Redesigning a Helical Minibinder for Sex-Regulated Protein Janus-B

The target is sex-regulated protein janus-B, a metazoan protein.

Target sequence: MASLSTIKDVDIDPSGVFKYILIEATDKATRESKMIVRGYGKCPYHADILDSVKEKETKDSKFKCVGGGRINHDNDNKKILVYGYSVGYGKADHQITVDILKKDYPEYKIEFSDEGY

Starting binder, 71 residues: SEAERRRRRREQIQQILQQLDEEDEELERQLMEARRNPASSAEEIRELRQQLRNVNRQMTEKYRELARENQ

The binder rests on the target through two helices. Helix 1 sets acidic side chains against target Lys19 and Arg70, then runs past target Tyr117, Val87 and Tyr45. Helix 2 touches target Asp48, Pro44 and Val17. All structures and binding outcomes here are computed estimates, and none has been measured. Each variant carries swaps in the binder and is compared with the current lead, initially the starting design.

1. The first variant is p.Leu31Asp + p.Met59Asn. Leu31, in helix 1, packs on target Tyr45, and Met59, in helix 2, lies against target Arg70. Where these swaps are made, predicted affinity slips. No reliable pose emerges, and the starting design stays. Both replacements trade nonpolar surface for a short polar group, which probably packs less well, though either could be responsible.

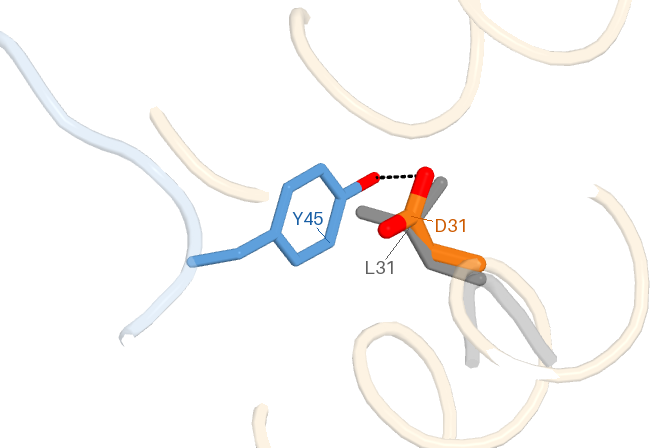
The p.Leu31Asp swap beside target Tyr45, with the old side chain gray, the new one orange and target residues blue. The close-ups each come from a single predicted structure, whose polar contacts are dashed; a bond that most other predictions lack is treated as absent in the text.

2. In p.Asp24Gln + p.Leu52Met, helix 1's Asp24 starts with salt bridges to target Lys19 and Arg70, and both hydrogen bonds to and packs on target Tyr117. Leu52, in helix 2, touches target Pro44. The prediction reads as a probable loss in affinity. The binder cannot be placed with confidence, and the pair is dropped. Neutral glutamine cannot form salt bridges, a plausible cause, although methionine may contribute.

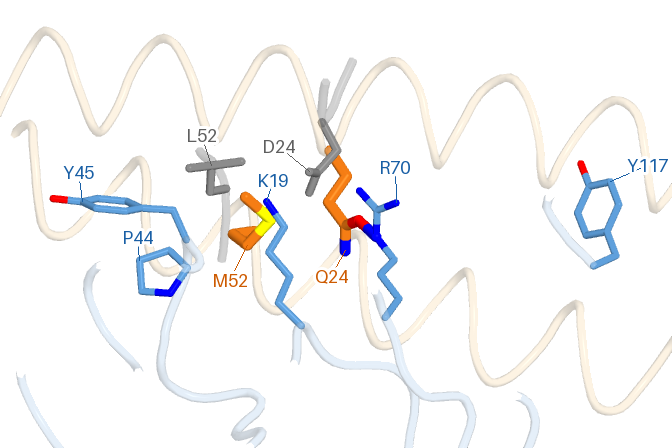
The p.Asp24Gln + p.Leu52Met swaps with target Lys19, Pro44, Tyr45, Arg70 and Tyr117.

3. Next comes p.Met32Trp + p.Val55Asn. Met32, in helix 1, packs on target Val87, while Val55, in helix 2, has no steady target contact. The pair is expected to strengthen the complex greatly, and this variant becomes the current lead. Trp32 lies against target Gly88 and Tyr89, and its backbone hydrogen bonds to target Tyr45. Asn55 makes no lasting contact. Binder Glu28 and Arg29 gain packing on target Val87, and binder Leu52 on target Tyr45, while binder Glu28, Thr60 and Tyr63 each give up a hydrogen bond. The broad indole probably suits the exposed backbone of a glycine-containing loop, but the swaps are not tested apart.

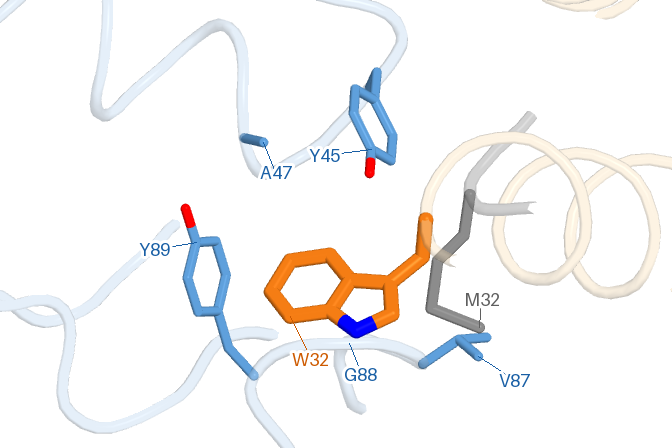
The p.Met32Trp swap with target Tyr45, Val87, Gly88 and Tyr89.

4. The variant p.Gln18Arg + p.Leu31Tyr alters helix 1, where Gln18 has no steady partner and Leu31 packs on target Tyr45. Introducing these swaps is predicted to lower binding sharply. The pose becomes uncertain, and neither is kept. A rigid ring may not fit leucine's space, though the added arginine cannot be excluded as a cause.

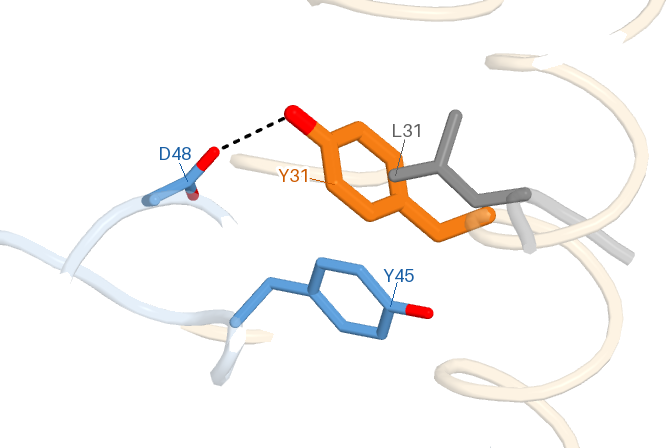
The p.Leu31Tyr swap near target Tyr45 and Asp48.

5. In p.Asp21Asn + p.Asp24Glu, both original helix 1 aspartates form salt bridges with target Arg70 and touch target Tyr117. Asp24 also pairs with target Lys19. With these swaps, modelled affinity falls steeply. There is no dependable pose, and the current lead stands. Glutamate keeps the charge but extends it by one carbon, perhaps misplacing it, although the effect of Asn21 is not separated.

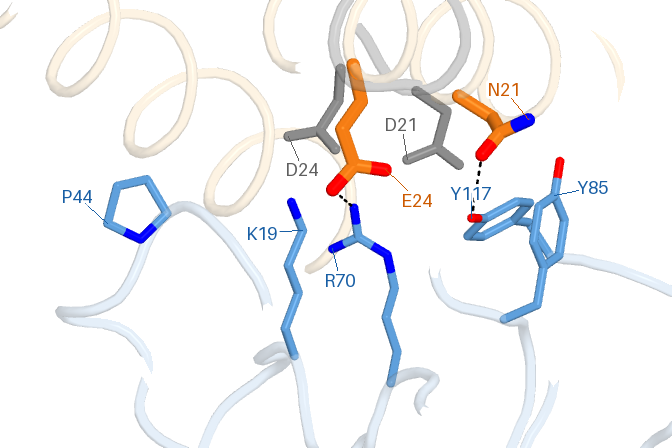
The p.Asp21Asn + p.Asp24Glu swaps with target Lys19, Arg70, Tyr85 and Tyr117.

6. The pair p.Leu31Tyr + p.Trp32Ile changes neighbors in helix 1. Leu31 meets target Tyr45, and Trp32 covers target Gly88 and Tyr89. The likely result is a large loss in predicted affinity. No convincing arrangement appears, and both swaps are discarded. Isoleucine lacks the indole's flat surface, but Tyr31, shared with variant 4, could explain the loss by itself.

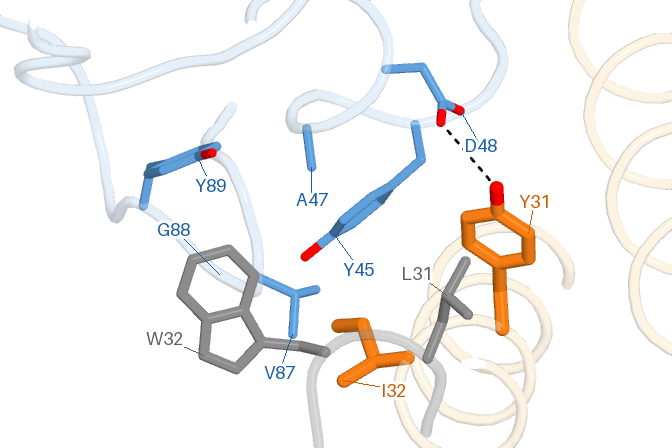
The p.Leu31Tyr + p.Trp32Ile swaps with target Tyr45, Asp48, Gly88 and Tyr89.

7. In p.Glu25Gln + p.Leu52Tyr, helix 1's Glu25 begins hydrogen bonded to target Tyr85 and packed on target Tyr117. Leu52 lies against target Pro44 and Tyr45. These swaps are expected to weaken the complex greatly. The binder's position is unresolved, and the current lead is retained. An amide may accept the tyrosine's hydrogen bond less strongly than a carboxylate, or Tyr52 may crowd the target loop.

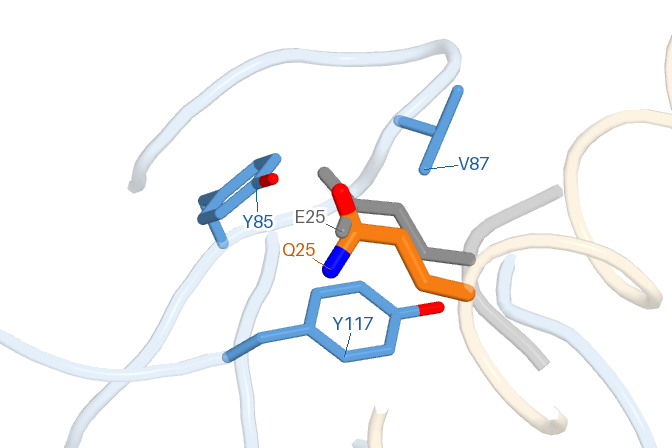
The p.Glu25Gln swap with target Tyr85, Val87 and Tyr117.

8. The next variant is p.Glu28Gln + p.Leu52Lys. Glu28, in helix 1, forms a salt bridge with target Lys19, hydrogen bonds to target His46 and packs on target Tyr45 and Val87. Leu52 touches target Pro44 and Tyr45. Introducing the pair lowers computed binding substantially. It yields no trustworthy pose and is set aside. Lysine brings charge to a nonpolar contact, while glutamine keeps glutamate's bulk without its charge. Either might be costly.

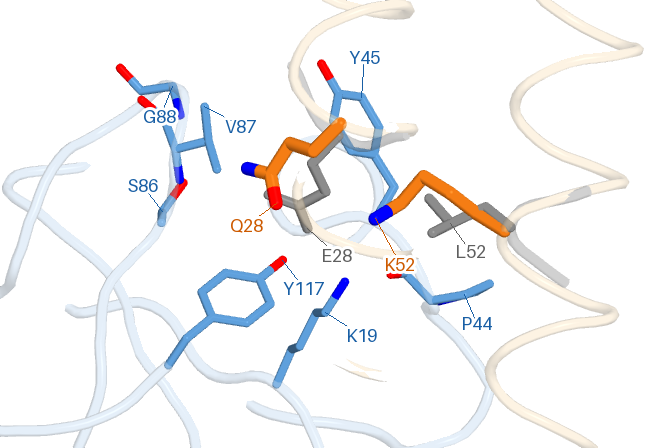
The p.Glu28Gln + p.Leu52Lys variant laid onto the earlier design's pose, with target Lys19, Pro44, Tyr45 and Val87.

9. The single swap p.Asp21Ile replaces an aspartate that pairs with target Arg70 and touches target Tyr117. Where it is made, predicted affinity climbs, and the variant becomes the current lead. Ile21 gives up the salt bridge but still packs on Tyr117. Binder Glu28 and Asn56 gain hydrogen bonds to the backbone of target Val87 and Gly41, respectively. Nonpolar packing on the ring seems worth more here than charge, perhaps because binder Asp24 already pairs with Arg70.

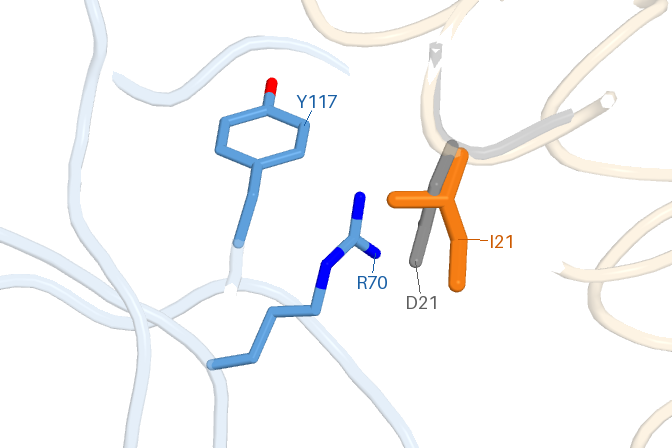
The p.Asp21Ile swap with target Arg70 and Tyr117.

10. Now p.Leu31Tyr appears alone, replacing the leucine against target Tyr45. The calculation points to a large loss in affinity, so leucine stays. Tyr31 still packs on Tyr45, and binder Glu28 gains a hydrogen bond to target Tyr117, but binder Leu52 loses target Pro44. The larger ring may disturb how both helices sit on this loop, though the contacts explain the size of the loss only partly. This swap could account for variants 4 and 6.

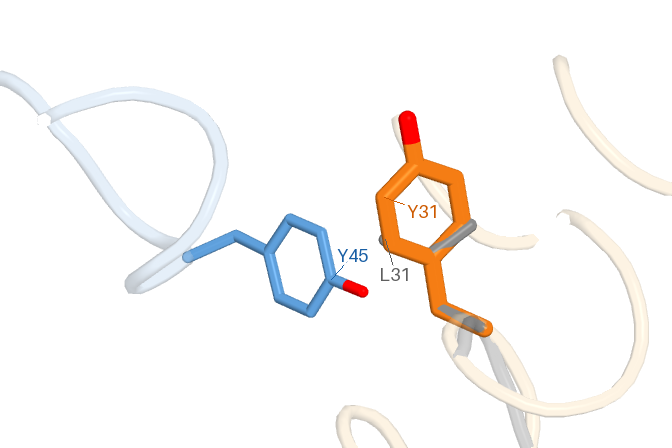
The p.Leu31Tyr swap beside target Tyr45.

11. In p.Glu28Ser + p.Asn54Glu, Glu28 starts out paired with target Lys19 and touching target Tyr45, His46 and Val87. Asn54, in helix 2, has no steady target contact. The swaps are expected to strengthen the complex, and both enter the current lead. Ser28 hydrogen bonds to target Lys19 and Tyr117 and still packs on Tyr45 and Val87, while Glu54 finds no regular partner. A small hydroxyl may fit this enclosed site more easily than glutamate or glutamine. The salt bridge appears dispensable, although serine cannot take sole credit.

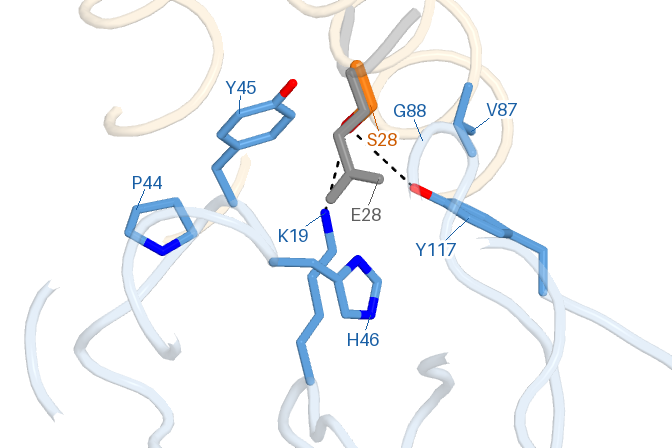
The p.Glu28Ser swap with target Lys19, Tyr45, His46, Val87 and Tyr117.

12. The variant p.Glu25Ile + p.Arg29Tyr changes helix 1. Glu25 hydrogen bonds to target Tyr85 and touches target Tyr117, and Arg29 packs on target Val87. Introducing these swaps is predicted to lower binding greatly. No clear pose results, and neither is carried forward. Isoleucine cannot make the hydrogen bond, which, with variant 7, hints at a role for the carboxylate. Both variants include another swap, however.

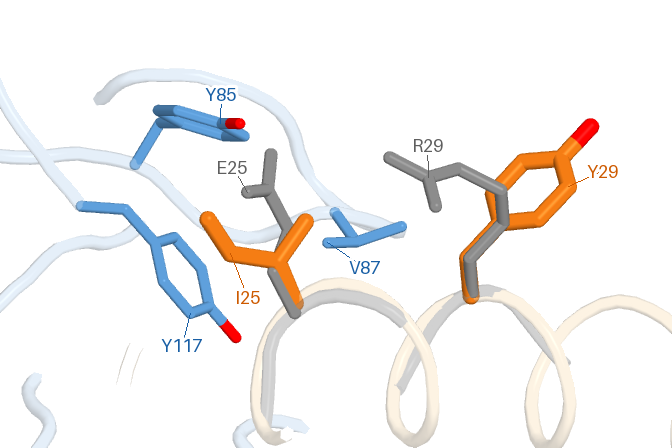
The p.Glu25Ile + p.Arg29Tyr variant laid onto the earlier design's pose, with target Tyr85, Val87 and Tyr117.

13. In p.Arg53Leu + p.Asn56Leu, both original helix 2 residues touch target Pro44, and Asn56 hydrogen bonds to the backbone of target Gly41. With these swaps, modelled affinity drops sharply. The placement is unreliable, and the current lead holds. Leucine's side chain cannot satisfy a polar backbone group, a possible cause, though losing the arginine may also matter.

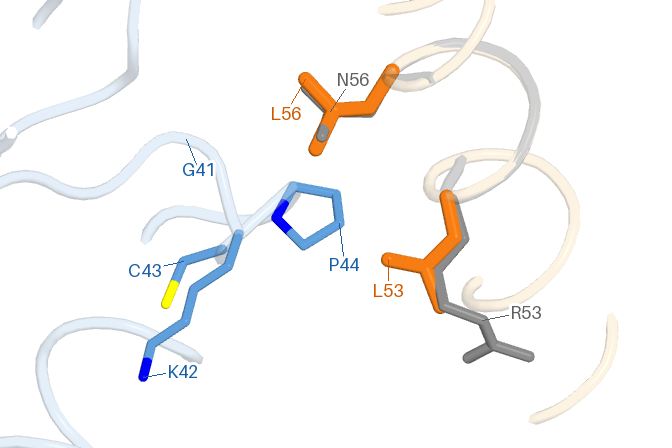
The p.Arg53Leu + p.Asn56Leu variant laid onto the earlier design's pose, with target Gly41, Lys42, Cys43 and Pro44.

14. The swap p.Tyr63Phe removes the hydroxyl from a helix 2 ring that packs on target Val17. The prediction suggests no real difference in affinity, and tyrosine is retained. Phe63 makes the same contact. The hydroxyl is probably expendable because the hydrogen bond from this position to target Tyr83 has been absent since variant 3.

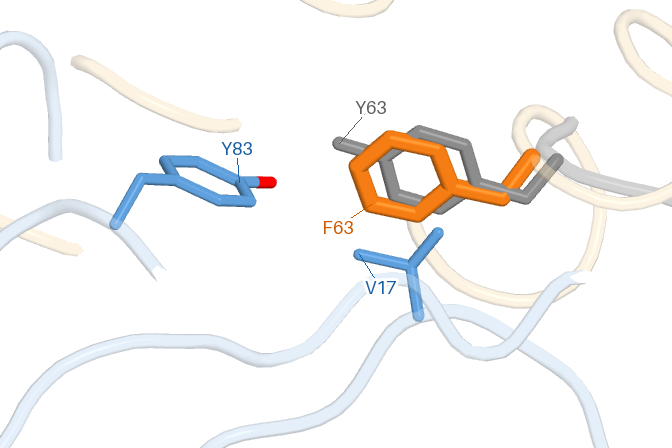
The p.Tyr63Phe swap with target Val17 and Tyr83.

15. The swap p.Asp24Gly removes the side chain that engages target Lys19, Arg70 and Tyr117. It is expected to weaken the complex greatly and is not kept. Gly24 has no steady target contact, and the binder shifts. Its Ser28 loses target Lys19 and Tyr45, and its Arg29 loses target Val87. Aspartate probably anchors helix 1, in keeping with variants 2 and 5, although glycine may also loosen the helix.

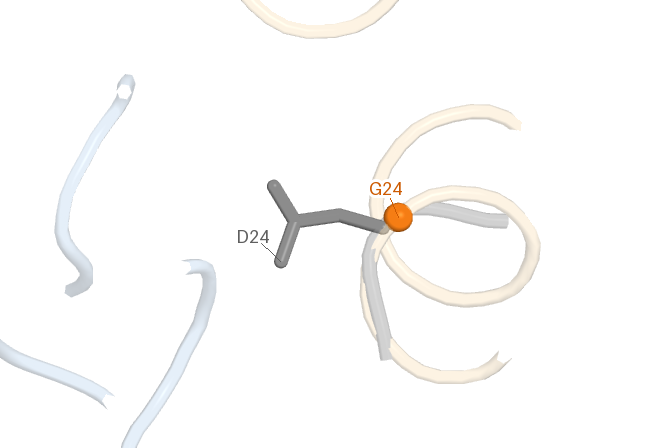
The p.Asp24Gly swap, with the old binder laid onto the new pose and no target residue close enough to be drawn.

16. In p.Arg49Tyr, the original helix 2 arginine forms a salt bridge with target Asp48. Introducing tyrosine leaves predicted binding about the same, so arginine stays. Tyr49 hydrogen bonds to Asp48 and packs on both that residue and target Pro44. These contacts plausibly offset the lost ion pair.

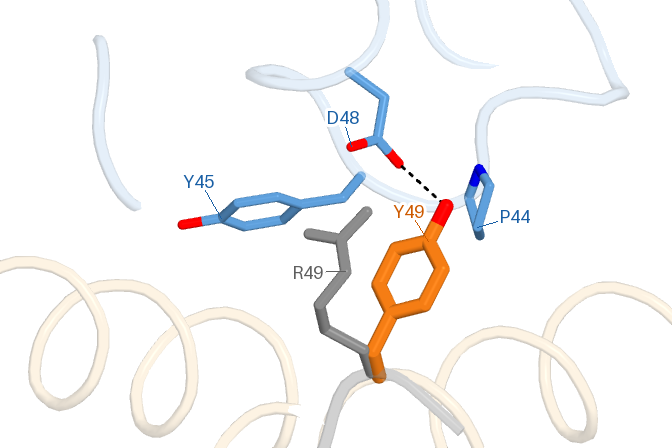
The p.Arg49Tyr swap with target Pro44, Tyr45 and Asp48.

The best design is variant 11, which carries p.Asp21Ile + p.Glu28Ser + p.Met32Trp + p.Asn54Glu + p.Val55Asn. It is predicted to bind far better than the starting design, with a confidently modelled interface.

Final sequence: SEAERRRRRREQIQQILQQLIEEDEELSRQLWEARRNPASSAEEIRELRQQLRENNRQMTEKYRELARENQ

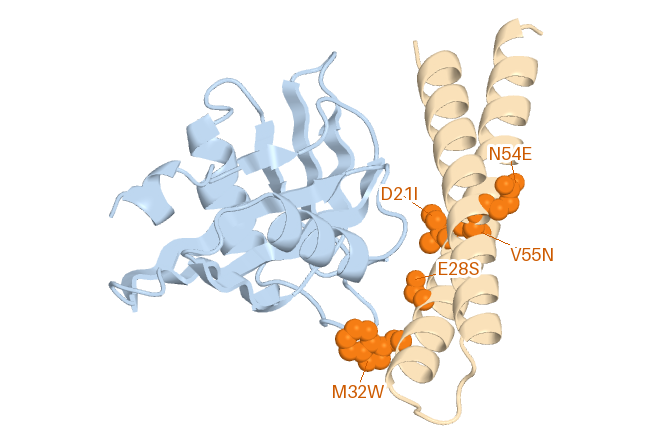
The whole final complex, with the target pale blue, the binder pale orange and side chains that differ from the start as orange spheres.

Against janus-B, the predictions favor a short acidic anchor surrounded by well-fitted packing. Single swaps give the firmest guidance: aspartate at binder position 24 for target Lys19 and Arg70, nonpolar isoleucine at 21 for target Tyr117, and leucine at 31 for target Tyr45.

Paired swaps support, less certainly, a broad aromatic at binder position 32 over target Gly88 and Tyr89, and a small hydroxyl at 28 between target Lys19 and Tyr117. They also favor keeping the binder's Glu25 for target Tyr85, Arg29 for target Val87, and Leu52, Arg53 and Asn56 along the target's Gly41 to Tyr45 loop. Binder position 49 tolerates arginine or tyrosine, and 63 tyrosine or phenylalanine.

The predictions argue most clearly against glycine at 24 and tyrosine at 31. More tentatively, they discourage lengthening or neutralizing Asp24, putting charge at 31 or 52, and replacing the binder's hydrogen-bonding Glu25 or Asn56 with nonpolar side chains.